Q: What chemical problem does this site pose for a minibinder?

A: The target, a nuclear transport factor 2 family protein from Salinispora, presents a largely nonpolar surface of loops, helix and strands, interrupted by a few polar groups. A binder has to cover the greasy parts without leaving buried polar atoms unpaired. All structures and effects described here are computed, not measured.

Q: The target sequence is: METLENADAENFAKLLREDVRVTMPPDPLWIVGRDVFVAVLVAQFDPASPAYFGTWRALPAHANGQPAIAGYVRRPGEAIYRPQVLNVFRIDEGMIAEITAFSPEVFASFNLPDSL

The starting binder sequence is: NIMKELSKAISSKIKNKEELEEFKKEFKKKFGIDLEDYYEELKEKKEEEGSLIFFFYVALFEYVFKLE

The two are predicted to dock like this:
Amino acid sequence: METLENADAENFAKLLREDVRVTMPPDPLWIVGRDVFVAVLVAQFDPASPAYFGTWRALPAHANGQPAIAGYVRRPGEAIYRPQVLNVFRIDEGMIAEITAFSPEVFASFNLPDSL
Amino acid sequence: NIMKELSKAISSKIKNKEELEEFKKEFKKKFGIDLEDYYEELKEKKEEEGSLIFFFYVALFEYVFKLE
């Protein structure tokens, strides 16, 4: 299963439909478009960016019969990777058409580790 | 509600620098504050809160302010 680390944003972009929709309930965040979302990922992986959140690792998962990736982040200066997001993907004609980003409190419901 | 309008505008309305400047005018008219000042406040809030969502919003602003 693929690991989402620093250099993988462009490889992940190849799986995204051009008009992919990204939401993060219950927050009103709403992104439409592959290029916008990839730019967000790149900024979050770049230590020089004001949007840098830390280093990322990922575990494969499934939610409601859909493929998913559980994202973990090690914040600068910390030793462990903490749960941050469960990205659930809707696939349409072999491409990711929608990403729903669930907050980390759902990790226990999916039997995901508390840390990495 | 401001952040929902911002994220949708960034994703669907703001494709170049000219559209960004028009959005800044509309934002100022609607909310009474400069978009750039709002962004500076958001950057400070992300440091205080330390949550992923604020860093996502900062990334959206960085994307849009670099458009040509």

In the binder's fourth helix, Phe56 touches target Met24, Leu29, Val40 and Gln44. What does F56I do?

A: It is predicted to improve binding, and the variant becomes the parent sequence for what follows. Ile56 keeps only the Leu29 contact, so the contacts do not explain the gain. A smaller side chain may let the helix sit more comfortably.

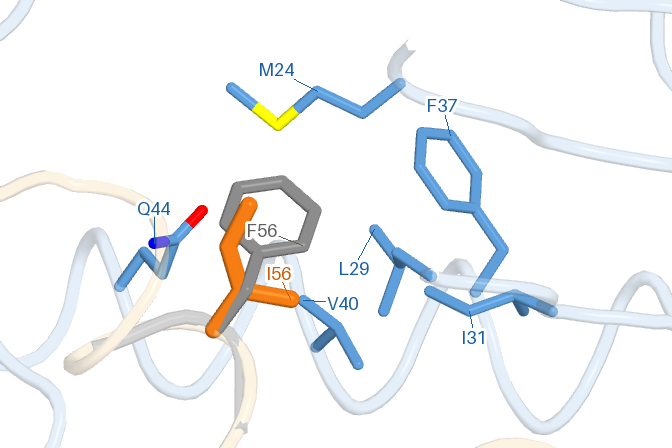
F56I is shown with the old side chain in gray, the new one in orange, and target residues including Met24, Leu29, Val40 and Gln44 in blue. Only one of the repeated predictions is pictured each time, with dashes for its possible hydrogen bonds; some don't hold up in repeat predictions, and the text doesn't count them.

Q: Next door, binder Tyr57 hydrogen-bonds to target Asp27 and lies against Leu29. What about Y57P?

A: This replacement is predicted to impair binding severely and is dropped. No reliable bound arrangement emerges. Proline lacks a backbone NH and probably disrupts the helix.

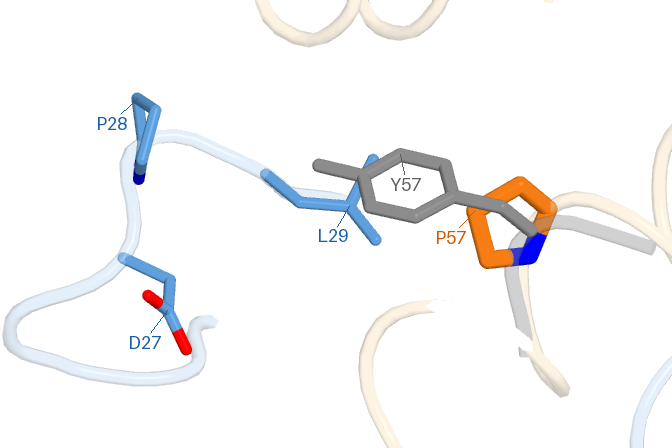
Y57P is shown near target Asp27, Pro28 and Leu29.

Q: Binder Ala59, in the same helix, rests on target Val40. How does A59I fare?

A: It is predicted to impair binding greatly, so alanine stays. The complex cannot be placed with confidence, perhaps because a branched side chain has no room here.

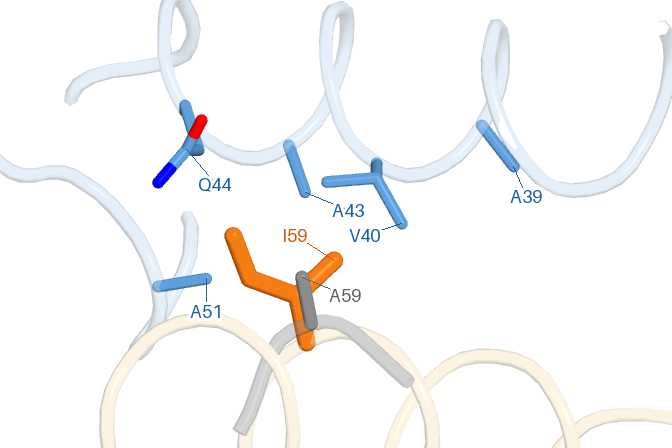
The A59I variant is laid onto the earlier design's pose, near target Val40, Ala43 and Gln44.

Q: One turn on, binder Tyr63 covers target Val36 and Ala39. And Y63K?

A: Lysine is predicted to impair binding and is not kept. It reaches both residues, but a flexible, charged chain probably covers this nonpolar patch less well than a ring.

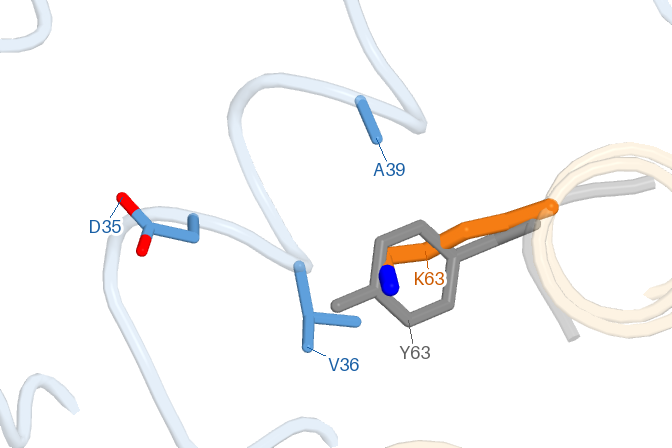
Y63K is shown beside target Asp35, Val36 and Ala39.

Q: Ser12, in the binder's first helix, has no consistent target contact. What happens with S12E?

A: The replacement is predicted to improve binding and joins the parent sequence. Glu12 hydrogen-bonds to target Trp30 and touches Val32. Its length probably lets the carboxylate reach a partner that serine cannot.

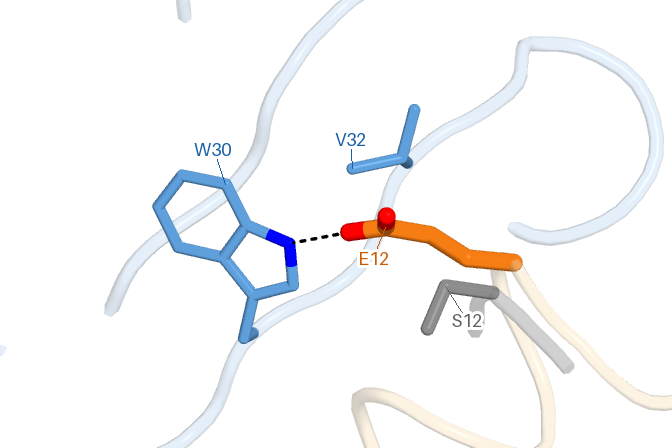
S12E is shown with target Trp30 and Val32.

Q: Binder Met3, early in that helix, also lacks a steady contact. What does M3I do?

A: It is predicted to impair binding sharply, and methionine remains. Ile3 touches target Pro28, and binder Ile53 gains a contact with target Met24, so the contacts leave the loss unexplained.

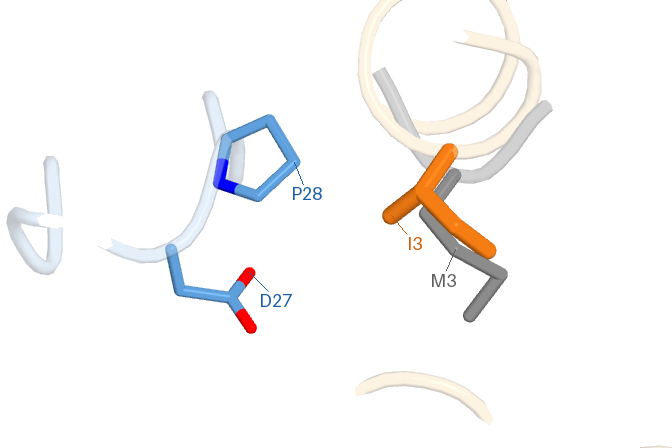
M3I is shown near target Asp27 and Pro28.

Q: Binder Lys4 touches target Pro28, while binder Phe55 meets target Ala51, Tyr52, Phe53 and Arg75. What about K4Y with F55Y?

A: Together they are predicted to improve binding, and both are carried forward. Tyr4 spreads across target Pro28, Leu29 and Trp30, while Tyr55 keeps the old contacts and adds a hydrogen bond to Arg75. Binder Ile56 gains target Val40, though binder Ser11 loses a hydrogen bond to the Trp30 backbone. Wider coverage and the new polar link could both help, but their shares cannot be separated.

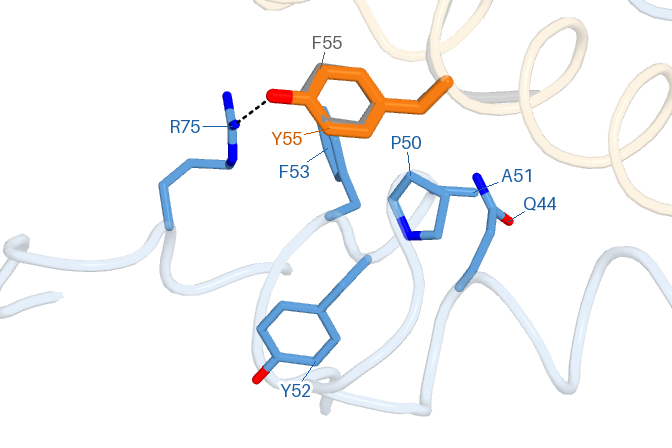
F55Y is shown among target Ala51, Tyr52, Phe53 and Arg75.

Q: Binder Ser11 nestles against target Ile31, Val32 and Val36, hydrogen-bonding to the Val32 backbone. How does S11Y fare?

A: It is predicted to impair binding heavily, so serine stays. Tyr11 instead hydrogen-bonds to target Glu18 and touches Asp19, Val32 and Gly33. Binder Tyr4, Lys8 and Glu12 each lose an interaction, suggesting that the ring displaces the first helix.

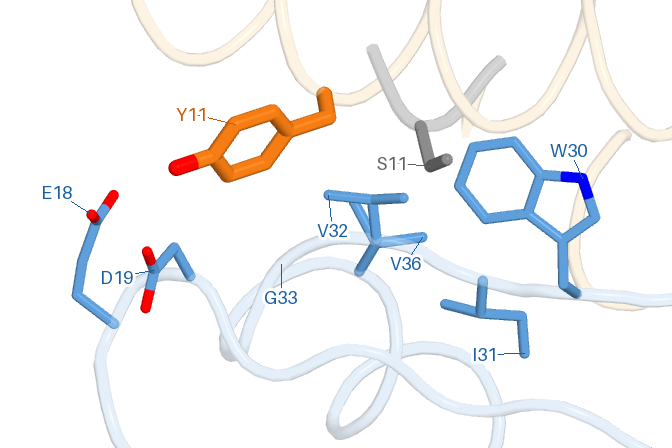
S11Y is shown with target Glu18, Asp19, Ile31, Val32 and Gly33.

Q: Ser51, in a binder loop, grazes target Phe53, and binder Glu62 lies against target Pro50. What of S51N with E62A?

A: The pair is predicted to impair binding and is discarded. Asn51 still only grazes Phe53, while Ala62 has no lasting contact. Uncovering Pro50 may be the cost, though neither replacement is isolated.

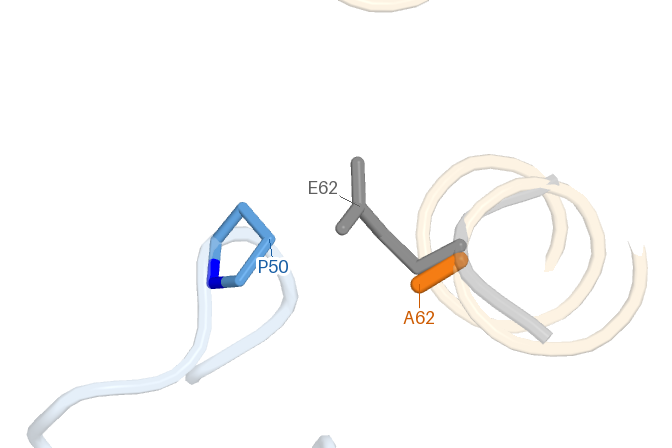
E62A is shown beside target Pro50.

Q: Back at binder Ala59, against target Val40, what does A59L do?

A: Leucine is predicted to impair binding drastically and is rejected. No dependable complex results, so size, rather than isoleucine's particular branching, seems to be the difficulty.

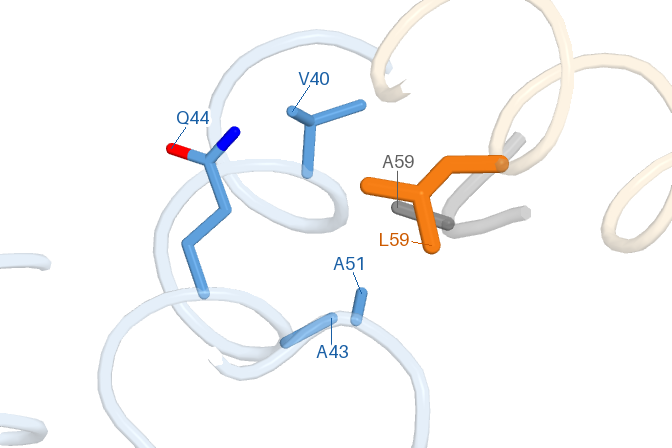
A59L is shown near target Val40, Ala43, Gln44 and Ala51.

Q: And A59M, at that same contact with target Val40?

A: It too is predicted to impair binding severely, leaving alanine in place. Met59 reaches target Val40, Ala43 and Ala51, but binder Val58 loses target Pro50 and Ala51. Even a flexible large side chain appears to wedge the surfaces apart.

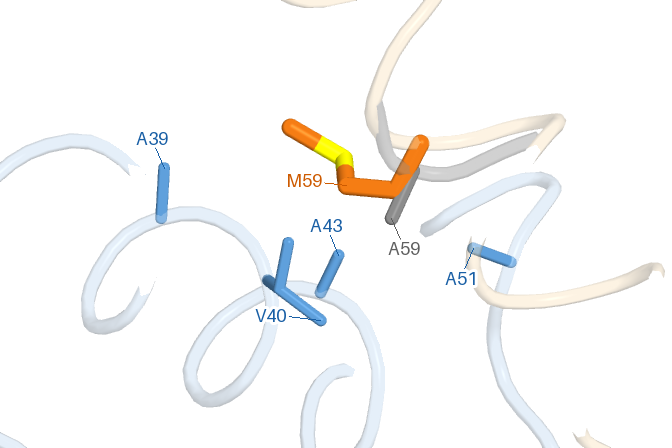
A59M is shown with target Val40, Ala43 and Ala51.

Q: Binder Glu12 hydrogen-bonds to target Trp30 and touches Val32. What happens with E12Y?

A: The change is predicted to impair binding, so glutamate stays. Tyr12 keeps Val32 but loses the hydrogen bond. Binder Lys8 also loses its backbone bond to Trp30, and Ser11 leaves target Ile31 and Val36. Although binder Tyr57 gains a bond to target Asp27, the first helix probably sits less snugly.

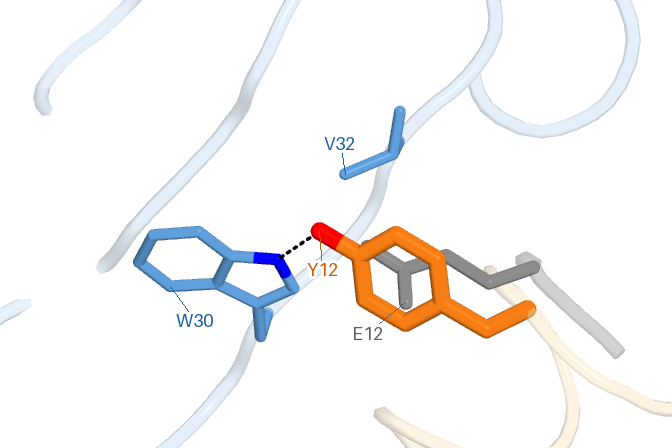
E12Y is shown with target Trp30 and Val32.

Q: Binder Tyr57 now hydrogen-bonds to the backbone of target Pro28 and touches Leu29. What about Y57F?

A: Predicted binding is essentially unchanged, and the parent sequence keeps tyrosine. Phe57 retains Leu29, while binder Tyr4 gains a backbone hydrogen bond with Pro28. The hydroxyl at position 57 seems dispensable.

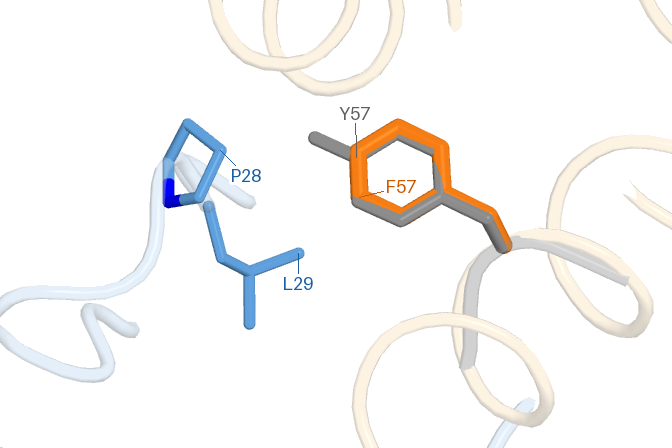
Y57F is shown beside target Pro28 and Leu29.

Q: Binder Tyr4 covers target Pro28, Leu29 and Trp30, and binder Glu12 engages Trp30 and Val32. How do Y4E and E12D fare together?

A: They are predicted to impair binding, and neither is kept. Glu4 touches only Pro28, and Asp12 makes no steady contact. Binder Ser11 regains its bond to the Trp30 backbone, but Lys8 loses its own, and Ile56 leaves target Val40. The missing ring, the shorter acid or both may be responsible.

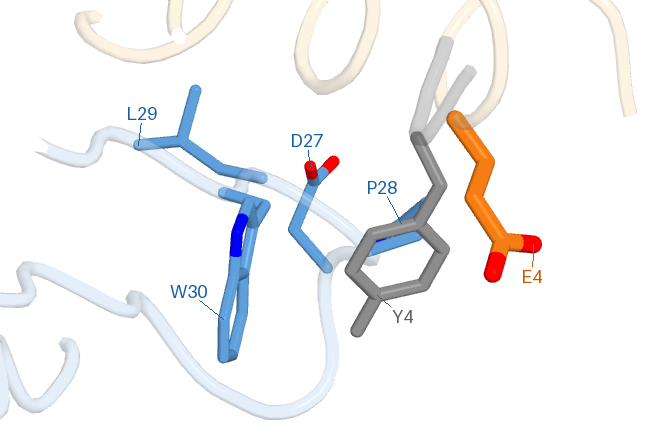
Y4E is shown near target Pro28, Leu29 and Trp30.

Q: Binder Leu52 sits among target Met24, Phe53, Trp56 and Gln84, while binder Tyr57 meets target Pro28 and Leu29. What do L52A and Y57W do?

A: This variant is predicted to impair binding and is set aside. Ala52 retains only Phe53. Trp57 touches Leu29 without the hydrogen bond, and binder Ile56 loses target Leu29 and Val40. The bond to the target's Trp30 backbone again shifts from Lys8 to Ser11. An underfilled pocket is a plausible cause, but the bulkier tryptophan could contribute.

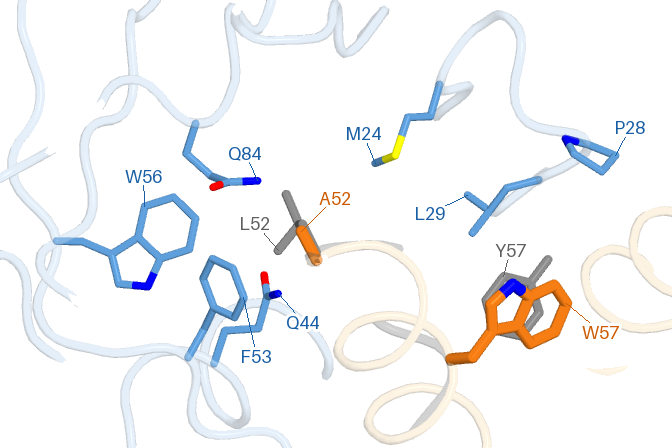
L52A and Y57W are shown with target Met24, Leu29, Phe53, Trp56 and Gln84.

Q: Lys46, in the binder's third helix, hydrogen-bonds to the backbone of target Pro50. What about K46A?

A: Alanine is predicted to improve binding and enters the parent sequence. It has no steady target contact. Binder Ser11 regains its bond to the target's Trp30 backbone, while Ile56 loses target Val40. These shifts do not clearly explain the gain; the lysine's bond may not repay the cost of restraining and partly desolvating it.

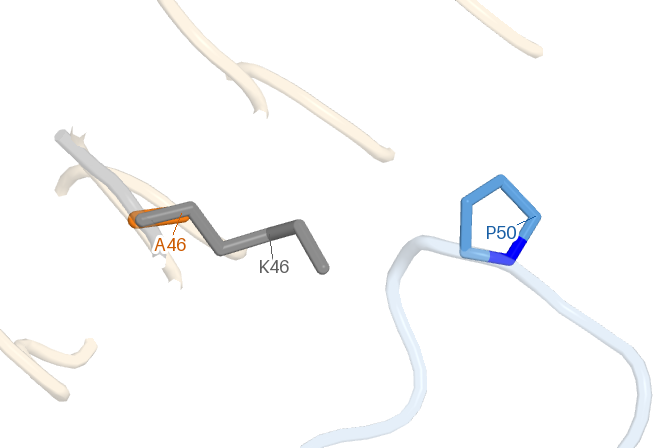
K46A is shown near target Pro50.

Q: Asn1, at the binder's tip, touches target Pro28. What does N1S do?

A: It makes no appreciable difference to predicted binding, and asparagine stays. Ser1 only brushes Pro28, suggesting that this contact matters little.

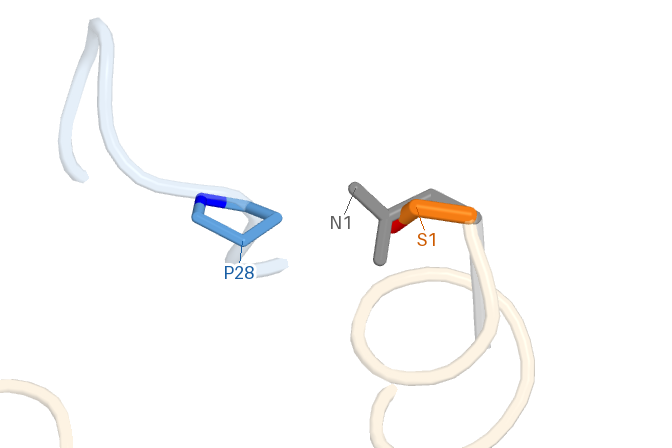
N1S is shown beside target Pro28.

Q: Which design comes out best overall?

A: The one carrying K4Y, S12E, K46A, F55Y and F56I, which is predicted to improve binding greatly over the start, with a confidently modelled interface.

Its sequence is: NIMYELSKAISEKIKNKEELEEFKKEFKKKFGIDLEDYYEELKEKAEEEGSLIFYIYVALFEYVFKLE

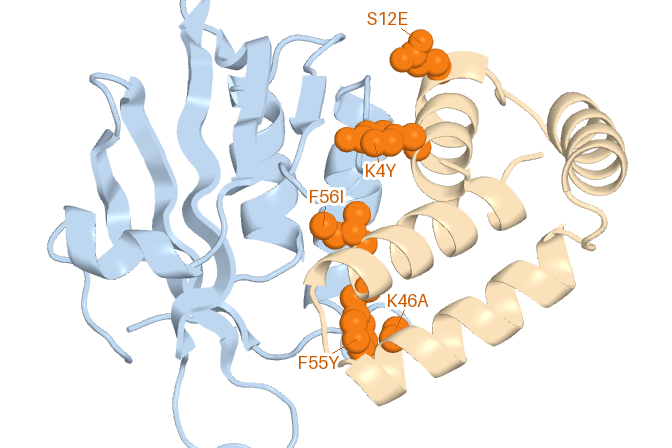
The final complex is shown with the target in pale blue, the binder in pale orange, and side chains that differ from the start as orange spheres.

Q: What does this target want from a binder?

A: The predictions favor two closely fitted helices. In the first, they favor a small serine at 11 against the target backbone, and glutamate at 12 reaching target Trp30. Tyrosines at 4 and 55 are favored as a pair, one covering target Pro28 to Trp30 and the other hydrogen-bonding to target Arg75.

In the fourth helix, the favored design fills the pocket by target Phe53 and Trp56 with Leu52, and sets Ile53 and Leu60 against target Leu29 and Ile31 respectively. It has isoleucine rather than phenylalanine at 56, tyrosine or phenylalanine at 57, tiny alanine at 59 facing target Val40, and a ring at 63 over target Val36 and Ala39. In the third helix, alanine is preferred to lysine at 46.

The predictions argue most strongly against bulk at 11 or 59, proline at 57 and isoleucine at 3, and also against lysine at 63 and tyrosine at 12. Throughout, they favor side chains that fit the available space, even when a larger one would touch more of the target.